The target was a YdcH family protein from an unclassified Methylobacterium.

Target sequence: MSHVPHELANEFPDQGGRIQALRQADGRFAALVERYHTINRAVHRMEARIEPVSDETERAARLERLRLKDEIARWLDAAPRGRQGAELAGH

Starting nanobody, numbered sequentially along the chain: QVQLQESGGGLVQAGGSLRLSCAASGSSISGAYLGWYRQAPGKQREFVAISGPTFTDSAGSVKGRFTISRDNAKNTVYLQMNSLEPEDTAVYYCNVAKGFNDYWGQGTQVTVSA

The predicted pose of the binder on its target:
Amino acid sequence: MSHVPHELANEFPDQGGRIQALRQADGRFAALVERYHTINRAVHRMEARIEPVSDETERAARLERLRLKDEIARWLDAAPRGRQGAELAGH
Amino acid sequence: QVQLQESGGGLVQAGGSLRLSCAASGSSISGAYLGWYRQAPGKQREFVAISGPTFTDSAGSVKGRFTISRDNAKNTVYLQMNSLEPEDTAVYYCNVAKGFNDYWGQGTQVTVSA
Repeated sequence: MSHVPHELANEFPDQGGRIQALRQADGRFAALVERYHTINRAVHRMEARIEPVSDETERAARLERLRLKDEIARWLDAAPRGRQGAELAGH
Repeated sequence: QVQLQESGGGLVQAGGSLRLSCAASGSSISGAYLGWYRQAPGKQREFVAISGPTFTDSAGSVKGRFTISRDNAKNTVYLQMNSLEPEDTAVYYCNVAKGFNDYWGQGTQVTVSA
């Protein structure tokens, strides 16, 4: 069982169902979530020194993760009215 | 099902150069993290270089000599290796990380003779 810090469930508590529903409804959001998972795993490997990159590169990767999180947050804030009937698929 | 195929390896004398290619099929490398790793006989696989969407970097032992690059239109990642040393002898693997998935090529042999 692997634990990866900064997973979306931890960053957006109680919003897992909304995130899943929006991923299924909009491919652009699904791609955004995929990019977030991609960068988060990369940051973890850098922090664990599996990929011992420079401090500048680690900082750049953490900033990109934050940028993607903020973009996900904006999607969630903008989406409630557009998905009322299908927003939460029974989670 | 991303398939990766490395090419460009071979035998080269110390001080020489090689360019490795890794062609991806089945999915776009756009937005992915791309990497090169190597494994010498009897040693653990080690990190060589990484390309994220907005940055590149390389291991200290190859910094200044090896450069990773990508061509998203050709769905291909490259490793330019200059000033090769016998210690660079290894099988070189490309890696594509996307979402929760890691994809690996079968590797290409690079042998650097003294």

All structures and outcomes described here were computed, and none was measured experimentally.

In the first step, F100Y raised predicted affinity and gave the working design. Binder Phe100, in CDR3, had rested against target His37. Tyrosine kept that contact and added hydrogen bonds to target Glu7 and His37, suggesting that a polar aromatic ring suited this site.

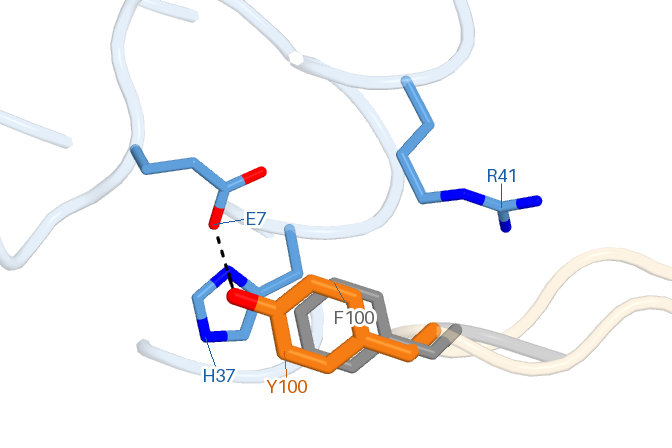
F100Y beside target Glu7, His37 and Arg41, with the old side chain gray, the new one orange and target residues blue. Throughout, dashed lines are the polar contacts of just the one model drawn; some don't hold up in repeat predictions, and the text doesn't count them.

Y33F+T54I+G99R ranked far worse. Binder Phe33 (CDR1) retained the tyrosine's contacts, and Ile54 (CDR2) reached target Glu64. Binder Gly99 (CDR3) had formed backbone hydrogen bonds to target Thr38 and Arg41. Arginine lost these and, although it paired with target Glu34, approached the like-charged Arg23. Either effect may have contributed.

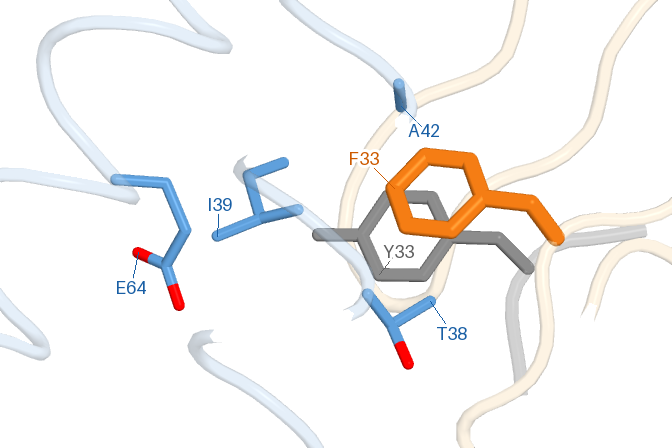
Y33F with target Thr38, Ile39, Ala42 and Glu64.

With Y33W+I50L+Y100R, predicted binding was greatly reduced, and no reliable complex emerged. Binder Tyr33 had lain against target Thr38, Ile39 and Ala42, while Ile50 (CDR2) was peripheral. Crowding by tryptophan or loss of the ring beside target His37 could have been responsible.

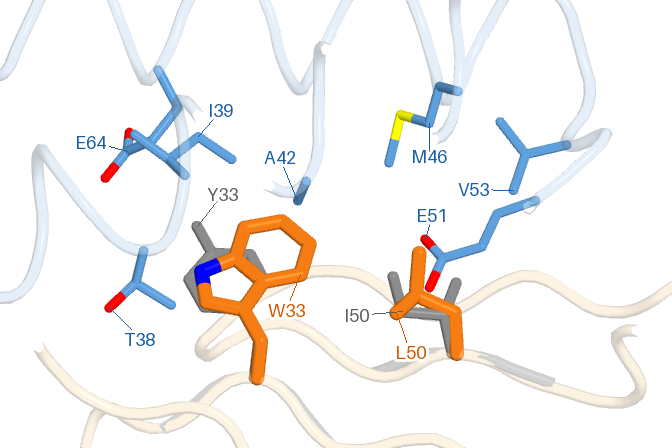
Y33W and I50L overlaid on the earlier pose, with target Thr38, Ile39, Ala42, Met46 and Glu51.

Predicted affinity fell with D102Q. Binder Asp102, in CDR3, had formed a salt bridge with target Arg41, whereas neutral glutamine found no lasting partner. The binder shifted and lost contacts at Tyr37, Lys98 and Gly99, so the charge pair probably helped position it.

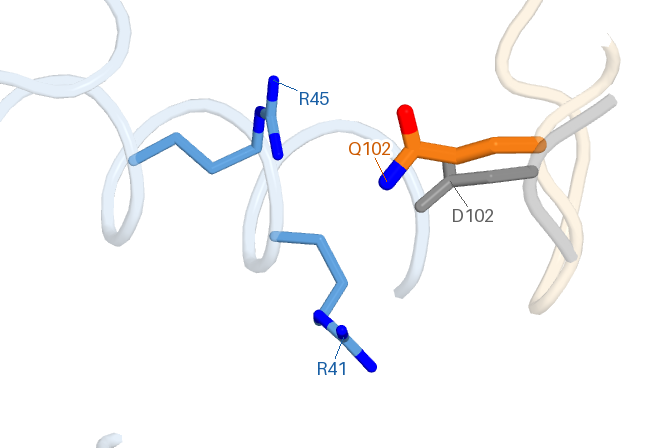
D102Q with target Arg41 and Arg45.

F55I+A97L improved predicted binding and was carried forward. In CDR2, binder Ile55 touched only target Thr57, where phenylalanine had also reached Met46 and Ala61. In CDR3, Leu97 extended beyond the small alanine to meet target Arg41, Ala42 and Arg45, plausibly using the nonpolar stems of the arginines. Binder Asp102 switched from Arg41 to Arg45, which also gained a hydrogen bond with binder Asn95. Neither substitution was tested alone.

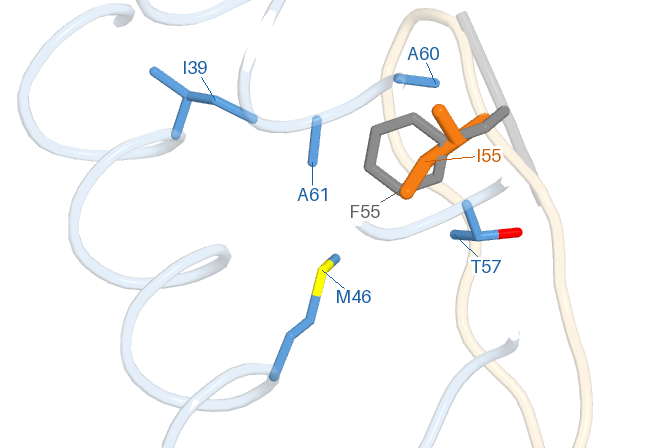
F55I with target Met46, Thr57, Ala60 and Ala61.

L97R was predicted to be severely damaging, leaving the binder without a dependable placement. It put a positive charge where leucine had lain against target Arg41 and Arg45, making repulsion a likely cause.

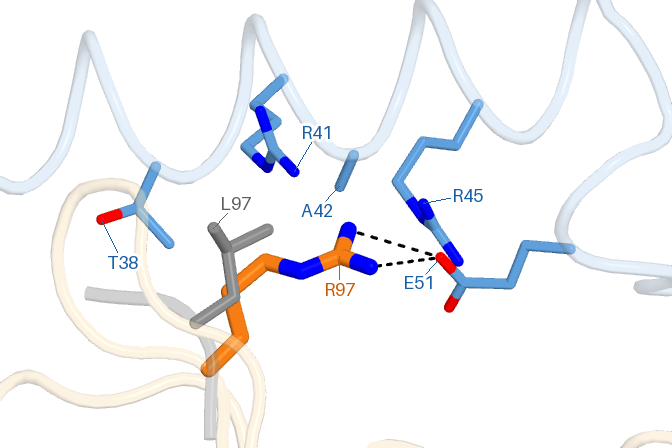
L97R with target Thr38, Arg41, Ala42 and Arg45.

For D57T+Y100Q, predicted affinity was much lower and the binding mode was uncertain. Binder Asp57, in CDR2, had hydrogen-bonded to target Thr57 and to both the side chain and backbone of Ser54. Threonine may have been unable to sustain that network, but the ring facing target His37 was removed simultaneously.

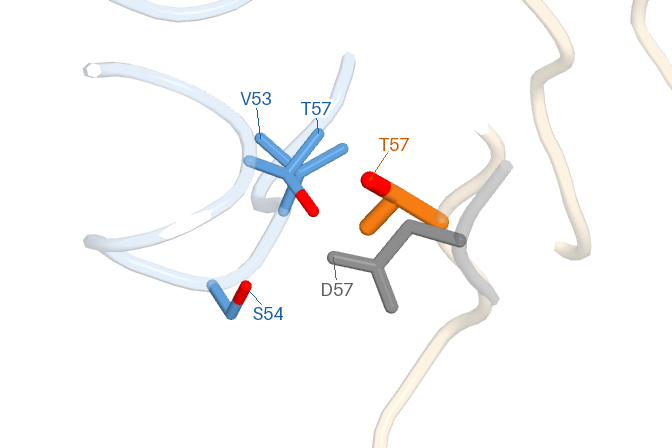
D57T overlaid on the earlier pose, with target Val53, Ser54 and Thr57.

T56V+D102Q ranked far worse and yielded no trustworthy complex. Binder Thr56 (CDR2) had only grazed target Thr57. Loss of the salt bridge between binder Asp102 and target Arg45 was the likelier explanation, since D102Q alone had already been unfavorable.

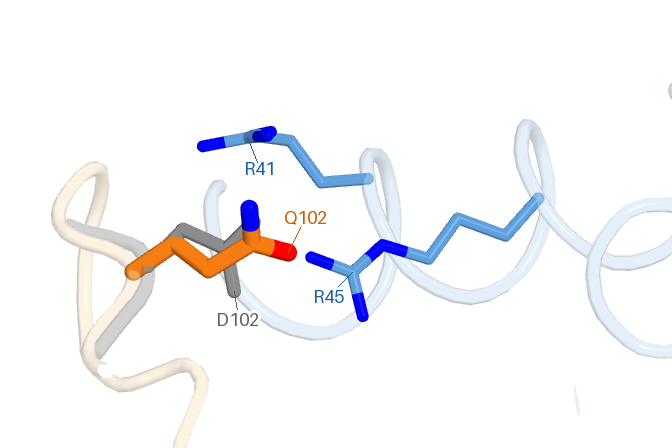
D102Q overlaid on the earlier pose, with target Arg41 and Arg45.

Y100G reduced predicted binding. The binder gave up its ring contact and hydrogen bond with target His37, and a new backbone hydrogen bond to target Arg41 apparently did not compensate.

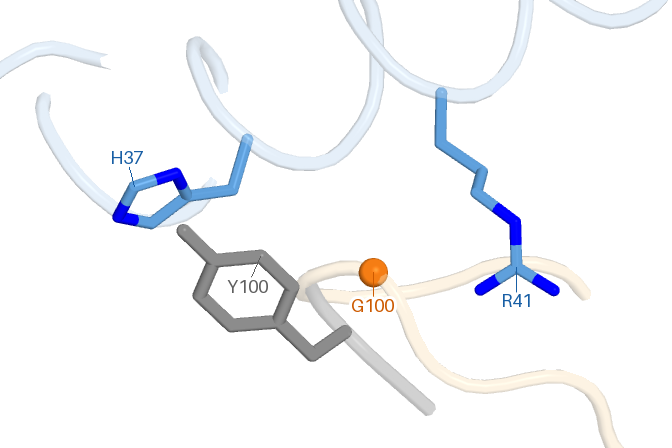
Y100G with target His37 and Arg41.

K98R left predicted binding essentially unchanged and was not retained. Binder Lys98, in CDR3, already touched target Glu34, and arginine added a salt bridge to it. Such pairs can contribute little when they compete with water.

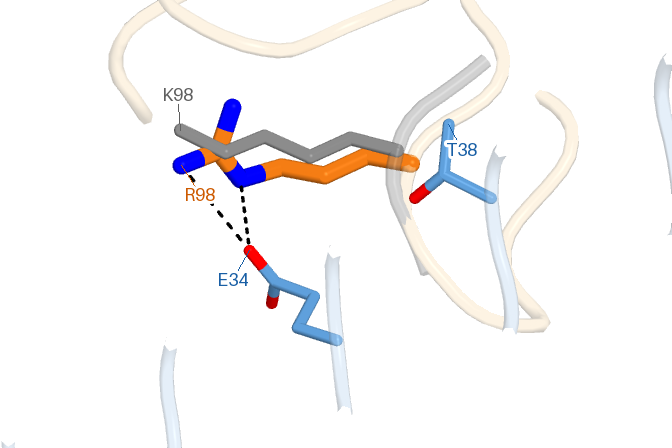
K98R with target Glu34 and Thr38.

Predicted affinity fell sharply with I55D, and the complex could not be modelled with confidence. Binder Ile55 had contacted target Thr57, near Met46 and Ala61. A carboxylate was probably costly to bury in this largely nonpolar patch.

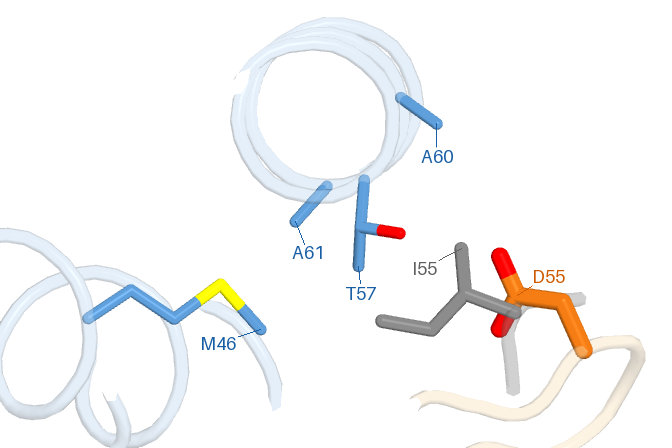
I55D overlaid on the earlier pose, with target Met46, Thr57, Ala60 and Ala61.

D102E was predicted to be highly damaging, with no well-defined binding mode. Glutamate preserved the charge that had paired binder Asp102 with target Arg45 but lengthened the side chain, suggesting that geometry mattered as well as charge.

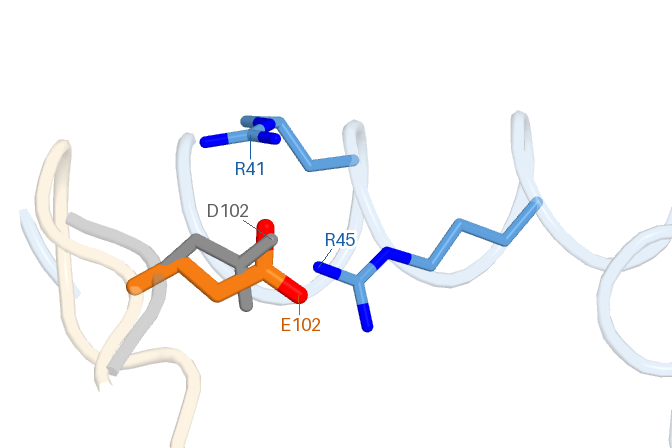
D102E overlaid on the earlier pose, with target Arg41 and Arg45.

T54V+L97A+Y100F was predicted to be tolerated, but did not displace the working design. Binder Ala97 surrendered the leucine's contacts, and Asn95 and Asp102 lost their bonds to target Arg45. Meanwhile, binder Val54 met target Glu64, Phe100 lay against His37 and Arg41, and Tyr33 regained Thr38. These gains may have offset the losses.

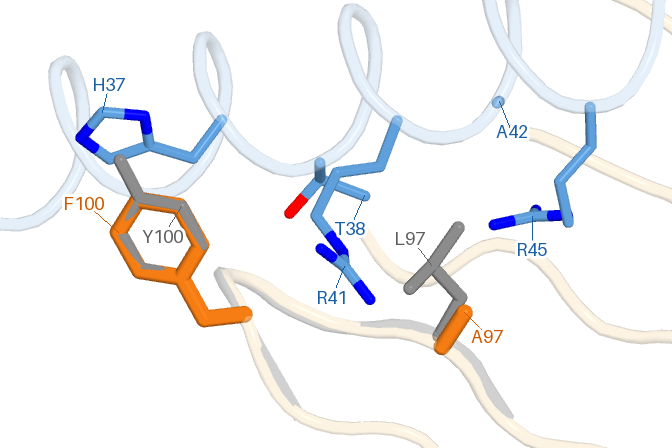
Y100F and L97A with target His37, Thr38, Arg41, Ala42 and Arg45.

T54V+G99T ranked worse. Binder Val54 again reached target Glu64. Thr99 kept the backbone hydrogen bond to target Thr38 and touched Glu34, which binder Lys98 no longer contacted. Glycine may have fitted this loop better, although the contacts did not clearly explain the decline.

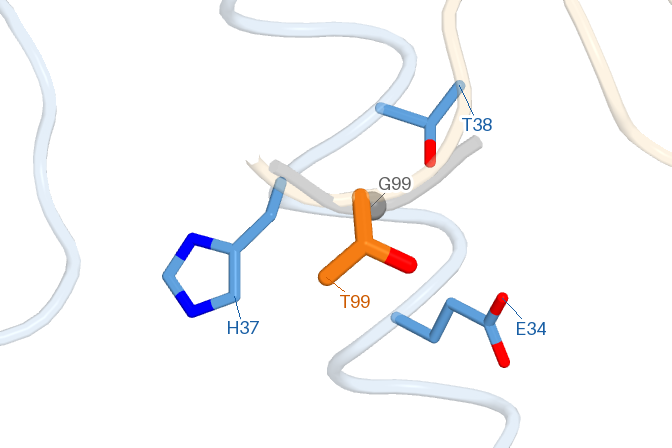
G99T with target Glu34, His37 and Thr38.

Predicted affinity rose greatly with P53Y+T54G+T56L, which became the working design. In CDR2, binder Pro53 had made no persistent contact, whereas tyrosine spanned target Arg35, Thr38, Ile39, Glu64 and Leu68, bridging helical segments. Binder Gly54 and Leu56 contributed little direct contact, and Tyr33 moved from target Ile39 to Met46 and Glu51, hydrogen-bonding to the latter. The new ring was the most evident explanation, but greater loop flexibility could also have helped.

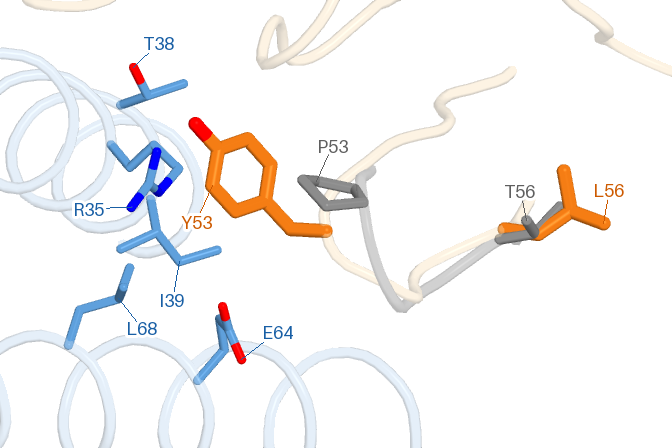
P53Y and T56L with target Arg35, Thr38, Ile39, Glu64 and Leu68.

For Y53L+K98G+Y100F, predicted affinity was lower. Binder Leu53 retained target Arg35, Thr38 and Ile39 but fell short of Glu64 and Leu68. Gly98 exchanged contact with target Glu34 for a backbone hydrogen bond to Arg41, and Phe100 stayed against His37. The shorter reach at position 53 was a plausible cause, though it was not isolated.

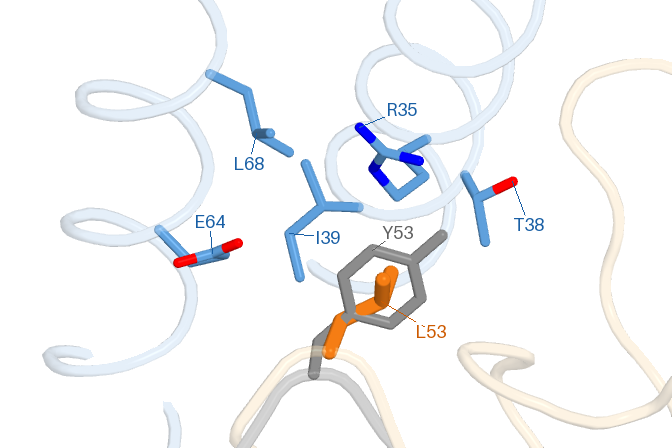
Y53L with target Arg35, Thr38, Ile39, Glu64 and Leu68.

G54L+I55F+L97E greatly reduced predicted binding. The binder moved, taking Tyr53 away from target Arg35, Thr38 and Ile39. Binder Phe55 now met target Phe12 and Lys69 instead of Met46 and Ala61, Leu54 brushed Asp70 and Ala73, and Glu97 paired with Arg59 and Arg67. These salt bridges apparently could not replace the former interface.

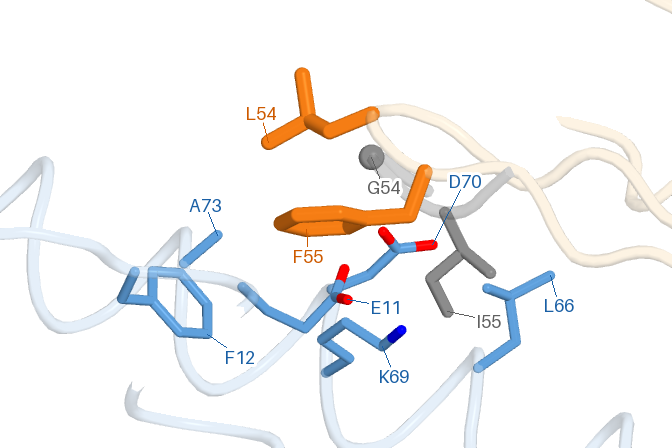
I55F and G54L, with the old binder overlaid on the new pose, beside target Phe12, Lys69, Asp70 and Ala73.

Y33G+Y53M ranked far worse. Glycine removed the contacts of binder Tyr33 with target Ala42, Met46 and Glu51, including its hydrogen bond. Binder Met53 touched target Thr38, Ile39 and Ala42 but missed Arg35, Glu64 and Leu68. Losing both rings probably left the interface poorly filled.

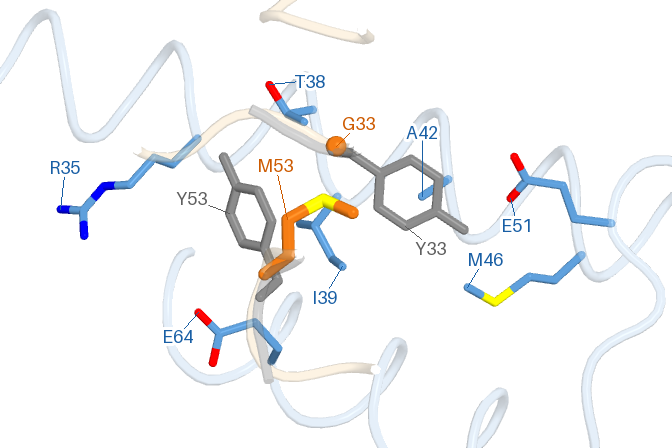
Y53M and Y33G with target Arg35, Thr38, Ile39, Ala42, Met46, Glu51 and Glu64.

With I55V, predicted binding was about the same, and isoleucine was kept. Binder Ile55 had by then settled against target Met46 and Ala61, while valine met Thr57, Ala60 and Ala61. The patch appeared to accept either branched hydrophobic residue.

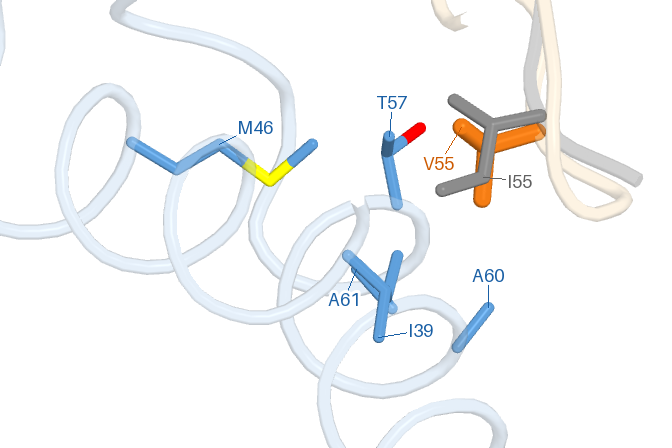
I55V with target Met46, Thr57, Ala60 and Ala61.

The best design overall carried P53Y+T54G+F55I+T56L+A97L+F100Y. It ranked far better than the starting nanobody, and its interface was predicted with confidence.

Final sequence: QVQLQESGGGLVQAGGSLRLSCAASGSSISGAYLGWYRQAPGKQREFVAISGYGILDSAGSVKGRFTISRDNAKNTVYLQMNSLEPEDTAVYYCNVLKGYNDYWGQGTQVTVSA

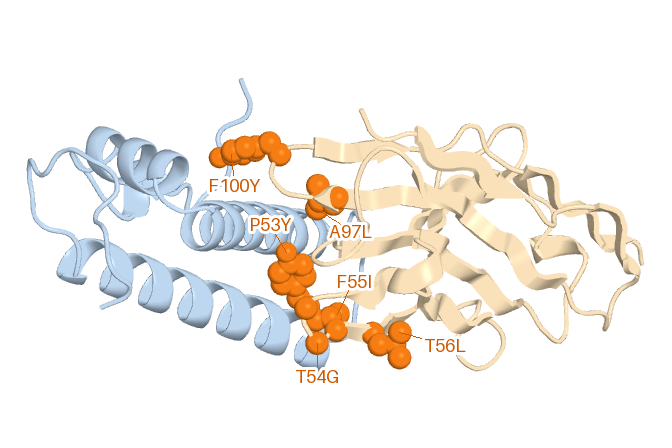
The final complex, with the target pale blue, the binder pale orange and side chains that differ from the start as orange spheres.

Taken together, the predictions favored a binder with aromatic coverage of the target's helices. Binder Tyr53 spanned the surface from target Arg35 and Ile39 to Glu64 and Leu68, Tyr33 covered Ala42, Met46 and Glu51, and a ring at position 100, preferably tyrosine, faced His37. The target's Ile50 to Ser54 loop was held by binder Ile50, the framework residues Tyr37 and Phe47, and the hydrogen bonds of Asp57, although none of these was varied alone.

The predictions also favored isoleucine or valine at binder position 55, near target Ala61, and an uncharged residue such as leucine at 97, beside target Arg41. Aspartate was preferred at 102, opposite target Arg45, and glycine at 99, against Thr38, while lysine or arginine served at 98 near Glu34. They argued against aspartate at 55, arginine at 97, glycine at 100, and neutralizing or lengthening Asp102. Added salt bridges did not in themselves bring higher predicted affinity.